# An antibody Fv against a bacterial PTS EIIB type-3 domain-containing protein

The target was a bacterial PTS EIIB type-3 domain-containing protein.

Target sequence: MKTLLVCAGGFSTTMMMEAMKKVVKGSEKLAIEDYPMEAIGVDKLERYIDEYDVILVGPQLSHKYEYIAQEAKKRRKPTVLLTSDIYGSMDGSTVMKQAILAYRKNQQSKS

Starting Fv, numbered sequentially along each chain: VH: EVQLVESGAEVKKPGSSVKVSCKASGYTSLISSIHWVRQAPGQGLEWMGGILPNVGITYYAQKFQGRVTITADESTSTAYMELSSLRSEDTAVYYCARFVFGGSPENNVWGQGTTVTVSS VL: QSALTQPASVSGSLGQSVTISCTGTSSDVGSGYEFSWYQQHPGKAPNLMIYEESRKWGVSNRFSGSKSGNTASLTISGLQAEDEADYYCSSDSLNIGMVFGGGTKLTVL

All structures and outcomes here were computed predictions, and none was confirmed by experiment.

## The surface around target Phe11

The first mutant changed heavy leucine 30 to arginine, heavy glycine 102 to alanine, light glutamate 34 to proline and light aspartate 92 to glutamate. It was expected to be a stronger binder than the starting design and became the baseline.

In CDR-L3, light Asp92 had hydrogen-bonded to the backbone of target Phe11 and Ser12, at the start of a helix, where exposed amides generally welcome a carboxylate. The longer glutamate kept those bonds and also reached the serine side chain. Light Pro34, in CDR-L1, gave up a hydrogen bond to target Gln60. Heavy Arg30 in CDR-H1 only grazed target Asp91, and heavy Ala102 in CDR-H3 made no consistent contact, while heavy Ile57 gained packing against target Lys22. The bond to the serine may have helped, but no substitution was tested alone.

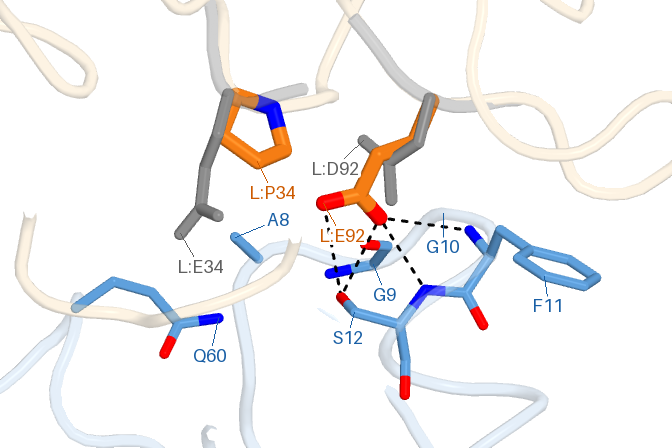
Light aspartate 92 to glutamate and glutamate 34 to proline near target Phe11, Ser12 and Gln60, with old side chains gray, new ones orange and target residues blue. These views use one predicted model apiece and draw its polar contacts as dashes; only those that persist from model to model count as bonds in the text.

Changing heavy tyrosine 59 to isoleucine and light serine 93 to methionine was expected to give a far weaker binder, and the baseline stood. Heavy Tyr59, in CDR-H2, had lain against target Phe11, Met15 and Glu18 and hydrogen-bonded to that glutamate, whereas light Ser93 in CDR-L3 only brushed target Phe11. The mutant could not be placed reliably on the target. Perhaps a short, branched side chain could not cover the helix face as the ring had, though the methionine may also have interfered.

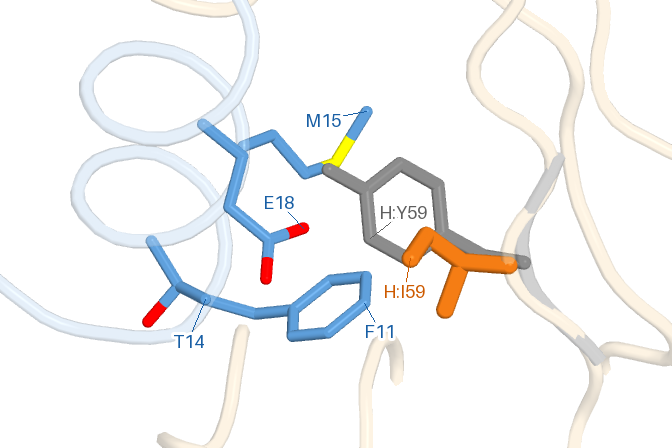
Heavy tyrosine 59 to isoleucine, laid onto the earlier design's pose beside target Phe11, Met15 and Glu18.

Heavy asparagine 54 to lysine came with heavy tyrosine 59 to phenylalanine. This mutant was expected to be a far stronger binder, and both CDR-H2 substitutions entered the baseline. Heavy Phe59 kept the packing against target Phe11, Met15 and Glu18 without the hydroxyl's hydrogen bond. Heavy Lys54 lost the asparagine's bond to the backbone of target Met90 and found no lasting partner. Elsewhere, light Leu94 gained a backbone hydrogen bond to target Thr14. The lost bonds were apparently dispensable, but the contacts did not explain so large a gain.

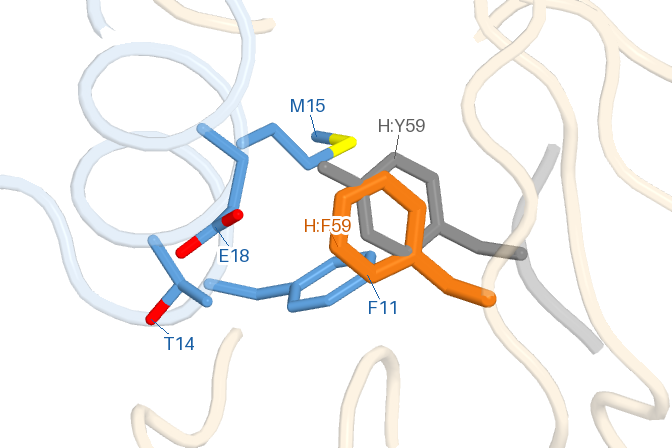
Heavy tyrosine 59 to phenylalanine beside target Phe11, Thr14, Met15 and Glu18.

## The light chain and the target's glycine loop

With light glycine 97 changed to leucine and light methionine 98 to isoleucine, both in CDR-L3, the Fv was expected to be a far weaker binder, and neither was kept. Both new side chains rested on target Phe11, which the methionine had already packed against and the glycine had scarcely reached. However, heavy His35 lost target Met15, and light Leu94 lost its bond to target Thr14. Added bulk and branching may have shifted the fit around the phenylalanine.

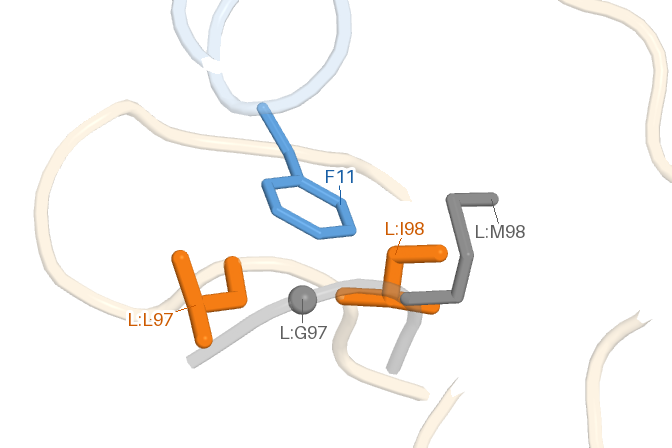
Light methionine 98 to isoleucine and glycine 97 to leucine beside target Phe11.

The next mutant paired heavy phenylalanine 59 to methionine with light leucine 94 to asparagine. It was expected to be a much weaker binder and was dropped. Light Leu94, in CDR-L3, had packed against target Gly10 and Thr13, while heavy Phe59 covered the adjoining helix. No dependable complex emerged, possibly because a flexible chain and a small polar amide were poor replacements for those nonpolar surfaces.

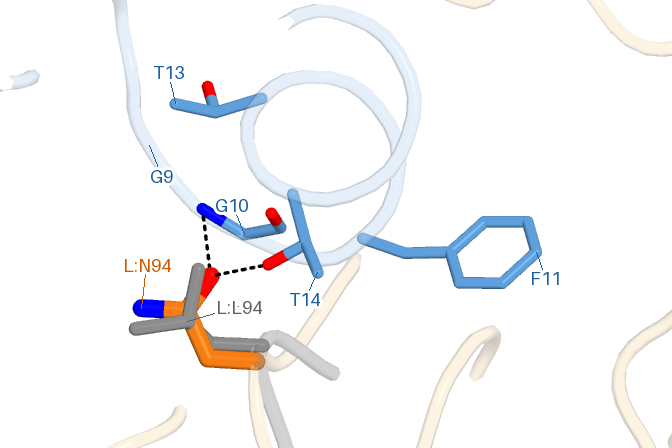
Light leucine 94 to asparagine near target Gly10, Thr13 and Thr14.

Heavy leucine 52 to tryptophan, heavy phenylalanine 59 to tryptophan, light glutamate 92 to threonine and light leucine 94 to asparagine were then combined. The result was expected to be a far weaker binder, leaving the baseline unchanged. Heavy Leu52, in CDR-H2, had touched both target Met15 and Met90. The new contacts were uncertain, but the tryptophans could have crowded the interface, and threonine lacked the reach and charge that light Glu92 had offered the target backbone from Gly10 to Ser12.

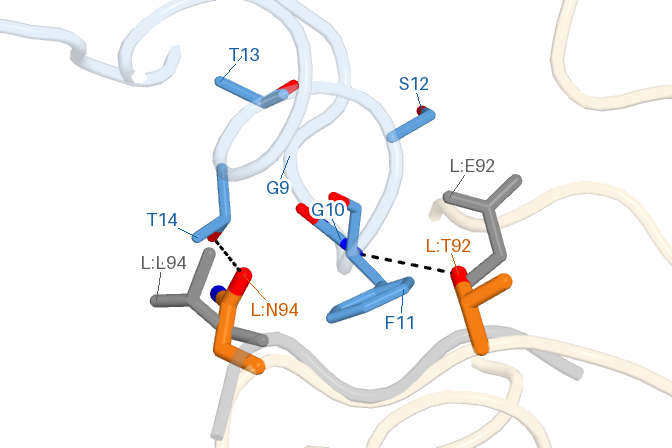
Light glutamate 92 to threonine and leucine 94 to asparagine along target Gly9 to Thr14.

Light tyrosine 33 to aspartate, together with light glycine 97 to leucine, was expected to make a far weaker binder and was set aside. Light Tyr33, in CDR-L1, had lain against target Gly9 and Gly10, whose exposed backbone suited a flat ring. The mutant had no convincing placement. Exchanging that ring for a small charged group was a plausible cause, although the leucine had also appeared in an earlier unfavorable pair.

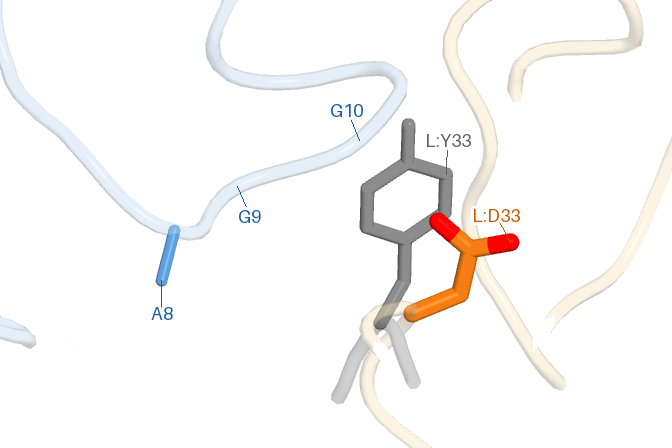
Light tyrosine 33 to aspartate, overlaid on the earlier design's pose near target Ala8, Gly9 and Gly10.

## The heavy-chain loops near target Lys22 and Met90

Changing heavy glycine 56 to leucine in CDR-H2 and heavy glycine 103 to arginine in CDR-H3 was expected to yield a weaker binder, so both glycines stayed. They had only skimmed target Lys22 and Ser84, respectively. The leucine found no regular partner, and the arginine merely brushed target Gln60 and Ser84. Neighboring contacts rearranged: heavy Phe101 gained a backbone hydrogen bond to target Gln60, for example, but heavy Leu52 lost target Met15 and heavy Ala102 exchanged target Gln60 for Ser84. Either glycine may have allowed a loop shape that larger residues disturbed.

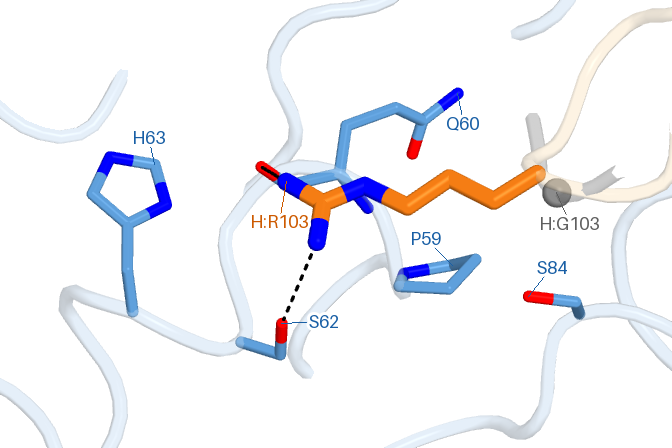
Heavy glycine 103 to arginine near target Pro59, Gln60 and Ser84.

A mutant carrying heavy lysine 54 to tyrosine and light glycine 97 to tyrosine was expected to bind about as strongly as the baseline and was not adopted. Unlike the lysine, heavy Tyr54 packed against target Met90 and hydrogen-bonded to its backbone, while light Tyr97 settled against target Phe11. Meanwhile heavy His35 traded target Met15 for Phe11, and light Leu94 lost its bond to target Thr14. Gains and losses may have cancelled, and a large residue at light 97 could evidently be accommodated in this combination.

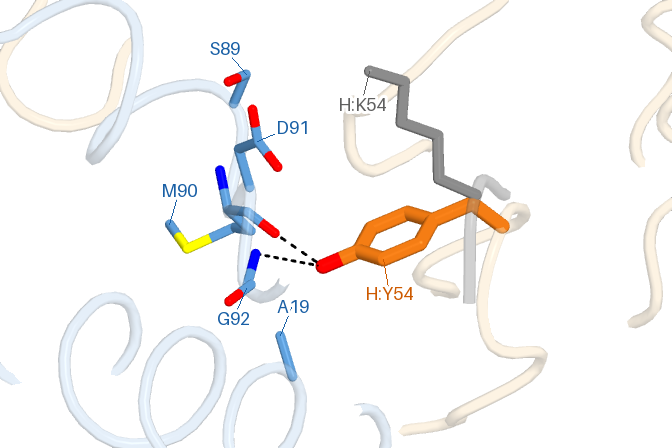
Heavy lysine 54 to tyrosine near target Ala19, Ser89, Met90 and Asp91.

Heavy valine 55 to tyrosine was paired with light leucine 94 to phenylalanine. The mutant was expected to be a stronger binder and became the new baseline. In CDR-H2, heavy Val55 had offered a backbone hydrogen bond to target Lys22. The tyrosine instead packed along target Ala19, Lys22 and Val23 and hydrogen-bonded to the backbone of target Met90 and Gly92, bridging separate stretches of the chain. Light Phe94 retained the packing against target Gly10 and Thr13 but lost the bond to Thr14. The bridge was an attractive explanation, although the two substitutions were not separated.

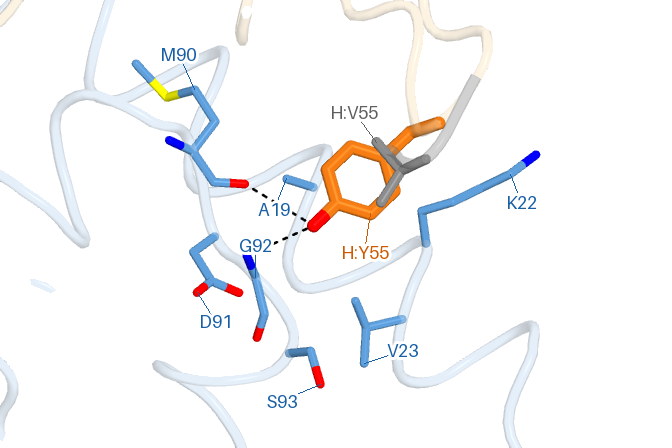
Heavy valine 55 to tyrosine among target Ala19, Lys22, Val23, Met90 and Gly92.

## Target Met15 and its neighbors

Heavy leucine 52 to glutamate, with light glycine 97 to leucine, was expected to produce a far weaker binder and was discarded. No bound arrangement could be trusted. Heavy Leu52 had rested against target Met15 and Met90, where a carboxylate would probably have shed water with little compensation. The new leucine near target Phe11 may have added to the cost.

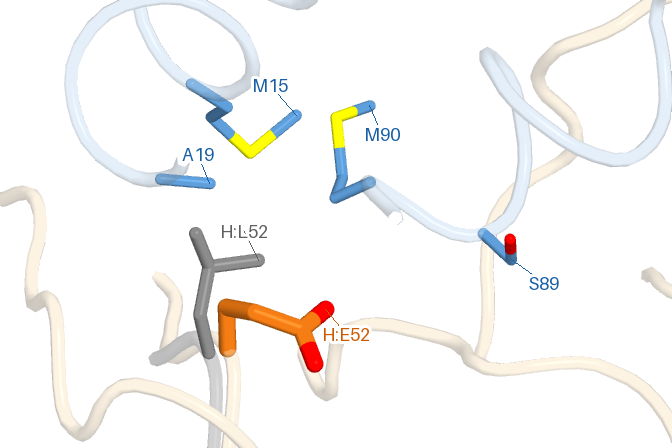
Heavy leucine 52 to glutamate, laid onto the earlier design's pose near target Met15 and Met90.

When heavy leucine 52 went to phenylalanine and heavy isoleucine 57 to aspartate, the Fv was expected to be a much weaker binder, and the baseline held. Heavy Ile57, also in CDR-H2, had packed against target Glu18 and Lys22. The mutant's position on the target was unresolved, but aspartate would have removed nonpolar surface and put a negative charge near that glutamate. The rigid ring at heavy 52 may also have fitted the target methionines less well than leucine.

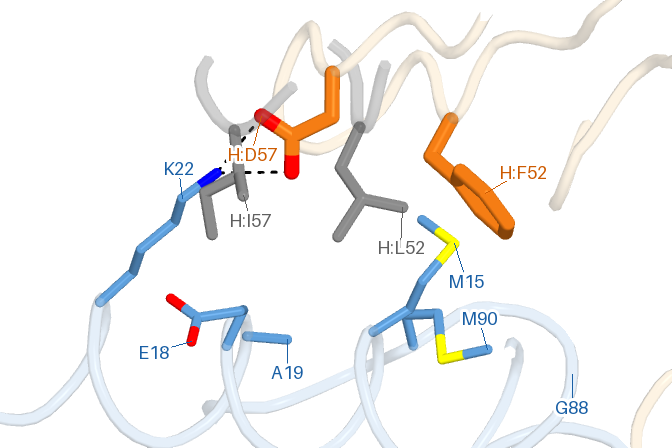
Heavy leucine 52 to phenylalanine and isoleucine 57 to aspartate near target Met15, Glu18, Lys22 and Met90.

Heavy phenylalanine 101 to methionine and light glycine 97 to tryptophan gave a mutant expected to be a weaker binder, which was not retained. In CDR-H3, heavy Met101 touched target Ser12, Met15 and Met90 just as the ring had, and light Trp97 packed against target Phe11. Around them, heavy Ser32 gained target Met90 as heavy Leu52 lost it, heavy His35 gained target Phe11, and light Glu92 exchanged packing against target Gly10 for a bond to its backbone. These exchanges did not clearly explain the decline.

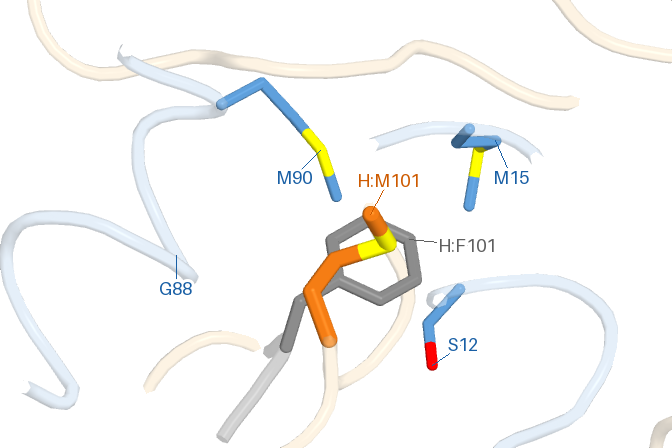
Heavy phenylalanine 101 to methionine beside target Ser12, Met15 and Met90.

Another mutant combined heavy phenylalanine 59 to histidine with light serine 93 to glutamate, light phenylalanine 94 to glutamine and light glycine 97 to tyrosine. Expected to be a far weaker binder, it went no further. Heavy His59 kept target Phe11 and hydrogen-bonded to Glu18, but no longer packed against that glutamate or target Met15. Light Gln94 lost target Thr13, light Glu93 remained peripheral, and light Tyr97 met target Phe11, whose backbone lost its bond from light Glu92. The new polar contact apparently could not offset the losses.

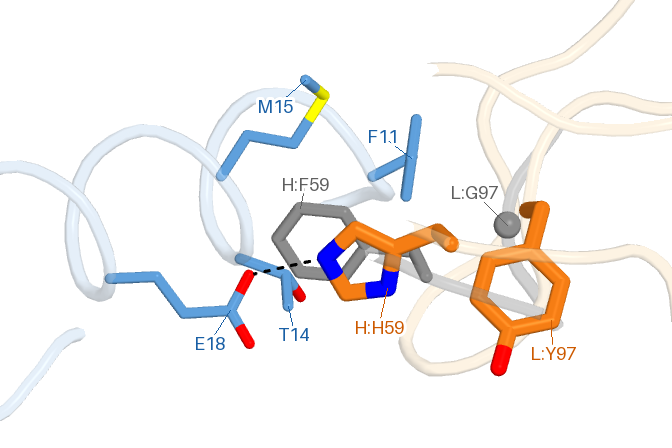
Heavy phenylalanine 59 to histidine and light glycine 97 to tyrosine near target Phe11, Met15 and Glu18.

Heavy leucine 52 to arginine, paired with light phenylalanine 94 to valine, was expected to give a far weaker binder, and neither substitution was kept. The complex was too uncertain for its contacts to be read. A long, charged side chain probably suited target Met15 and Met90 poorly, and valine may have been too short to cover target Gly10 and Thr13.

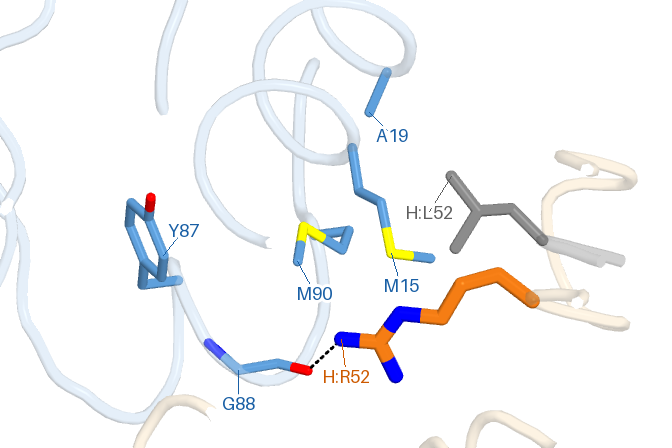
Heavy leucine 52 to arginine near target Met15, Tyr87 and Met90.

With heavy tyrosine 55 changed to alanine and heavy phenylalanine 101 to glutamine, the Fv was expected to be a much weaker binder, and the baseline remained. No reliable binding geometry was found. Alanine presumably could not span the gap from target Val23 to the Met90 backbone, and glutamine put a polar amide where a ring had covered target Met15 and Met90. Either loss could have mattered.

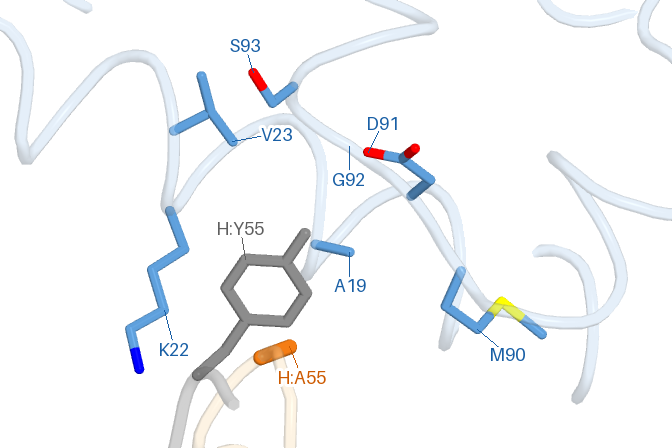
Heavy tyrosine 55 to alanine near target Ala19, Lys22, Val23, Met90 and Gly92.

## The whole interface

The best design carried heavy Arg30, Lys54, Tyr55, Phe59 and Ala102 with light Pro34, Glu92 and Phe94. It was expected to be a far stronger binder than the starting Fv, and its interface was predicted with confidence.

Final Fv: VH: EVQLVESGAEVKKPGSSVKVSCKASGYTSRISSIHWVRQAPGQGLEWMGGILPKYGITFYAQKFQGRVTITADESTSTAYMELSSLRSEDTAVYYCARFVFAGSPENNVWGQGTTVTVSS VL: QSALTQPASVSGSLGQSVTISCTGTSSDVGSGYPFSWYQQHPGKAPNLMIYEESRKWGVSNRFSGSKSGNTASLTISGLQAEDEADYYCSSESFNIGMVFGGGTKLTVL

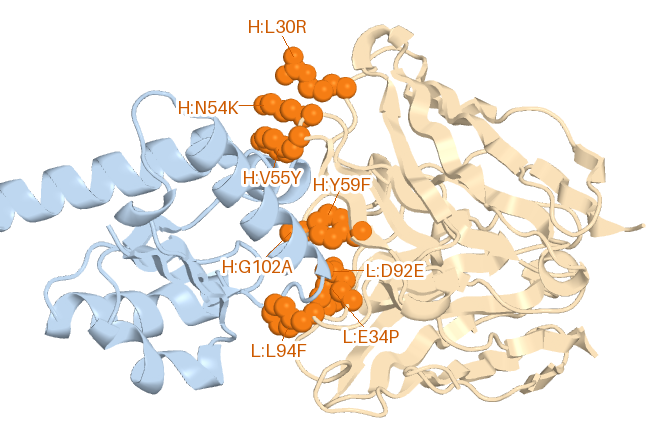
The whole final complex, with the target pale blue, the binder pale orange and side chains that differ from the start as orange spheres.

The predictions favored a nonpolar cover over target Phe11, Met15 and Met90: leucine at heavy 52 and phenylalanines at heavy 59 and 101, supported by heavy His35, heavy Trp47 and light Met98. Beside that core, they favored rings at light 33 and 94 against the target's glycine loop, and isoleucine at heavy 57 along target Glu18 and Lys22. The favored polar groups mainly addressed target backbone, with glutamate at light 92 meeting the start of the helix and tyrosine at heavy 55 reaching target Met90 and Gly92 while its ring packed against the helix.

Because substitutions always came in groups, the cautions applied to combinations. The predictions disfavored mutants with charge or an aromatic ring at heavy 52, anything tried other than phenylalanine or tyrosine at heavy 59, aspartate at heavy 57 or light 33, or smaller or polar residues at light 94. Mutants that removed the rings at heavy 55 and 101 or enlarged the glycines at heavy 56 and 103 also fared worse, and none that replaced light Gly97 improved on its baseline.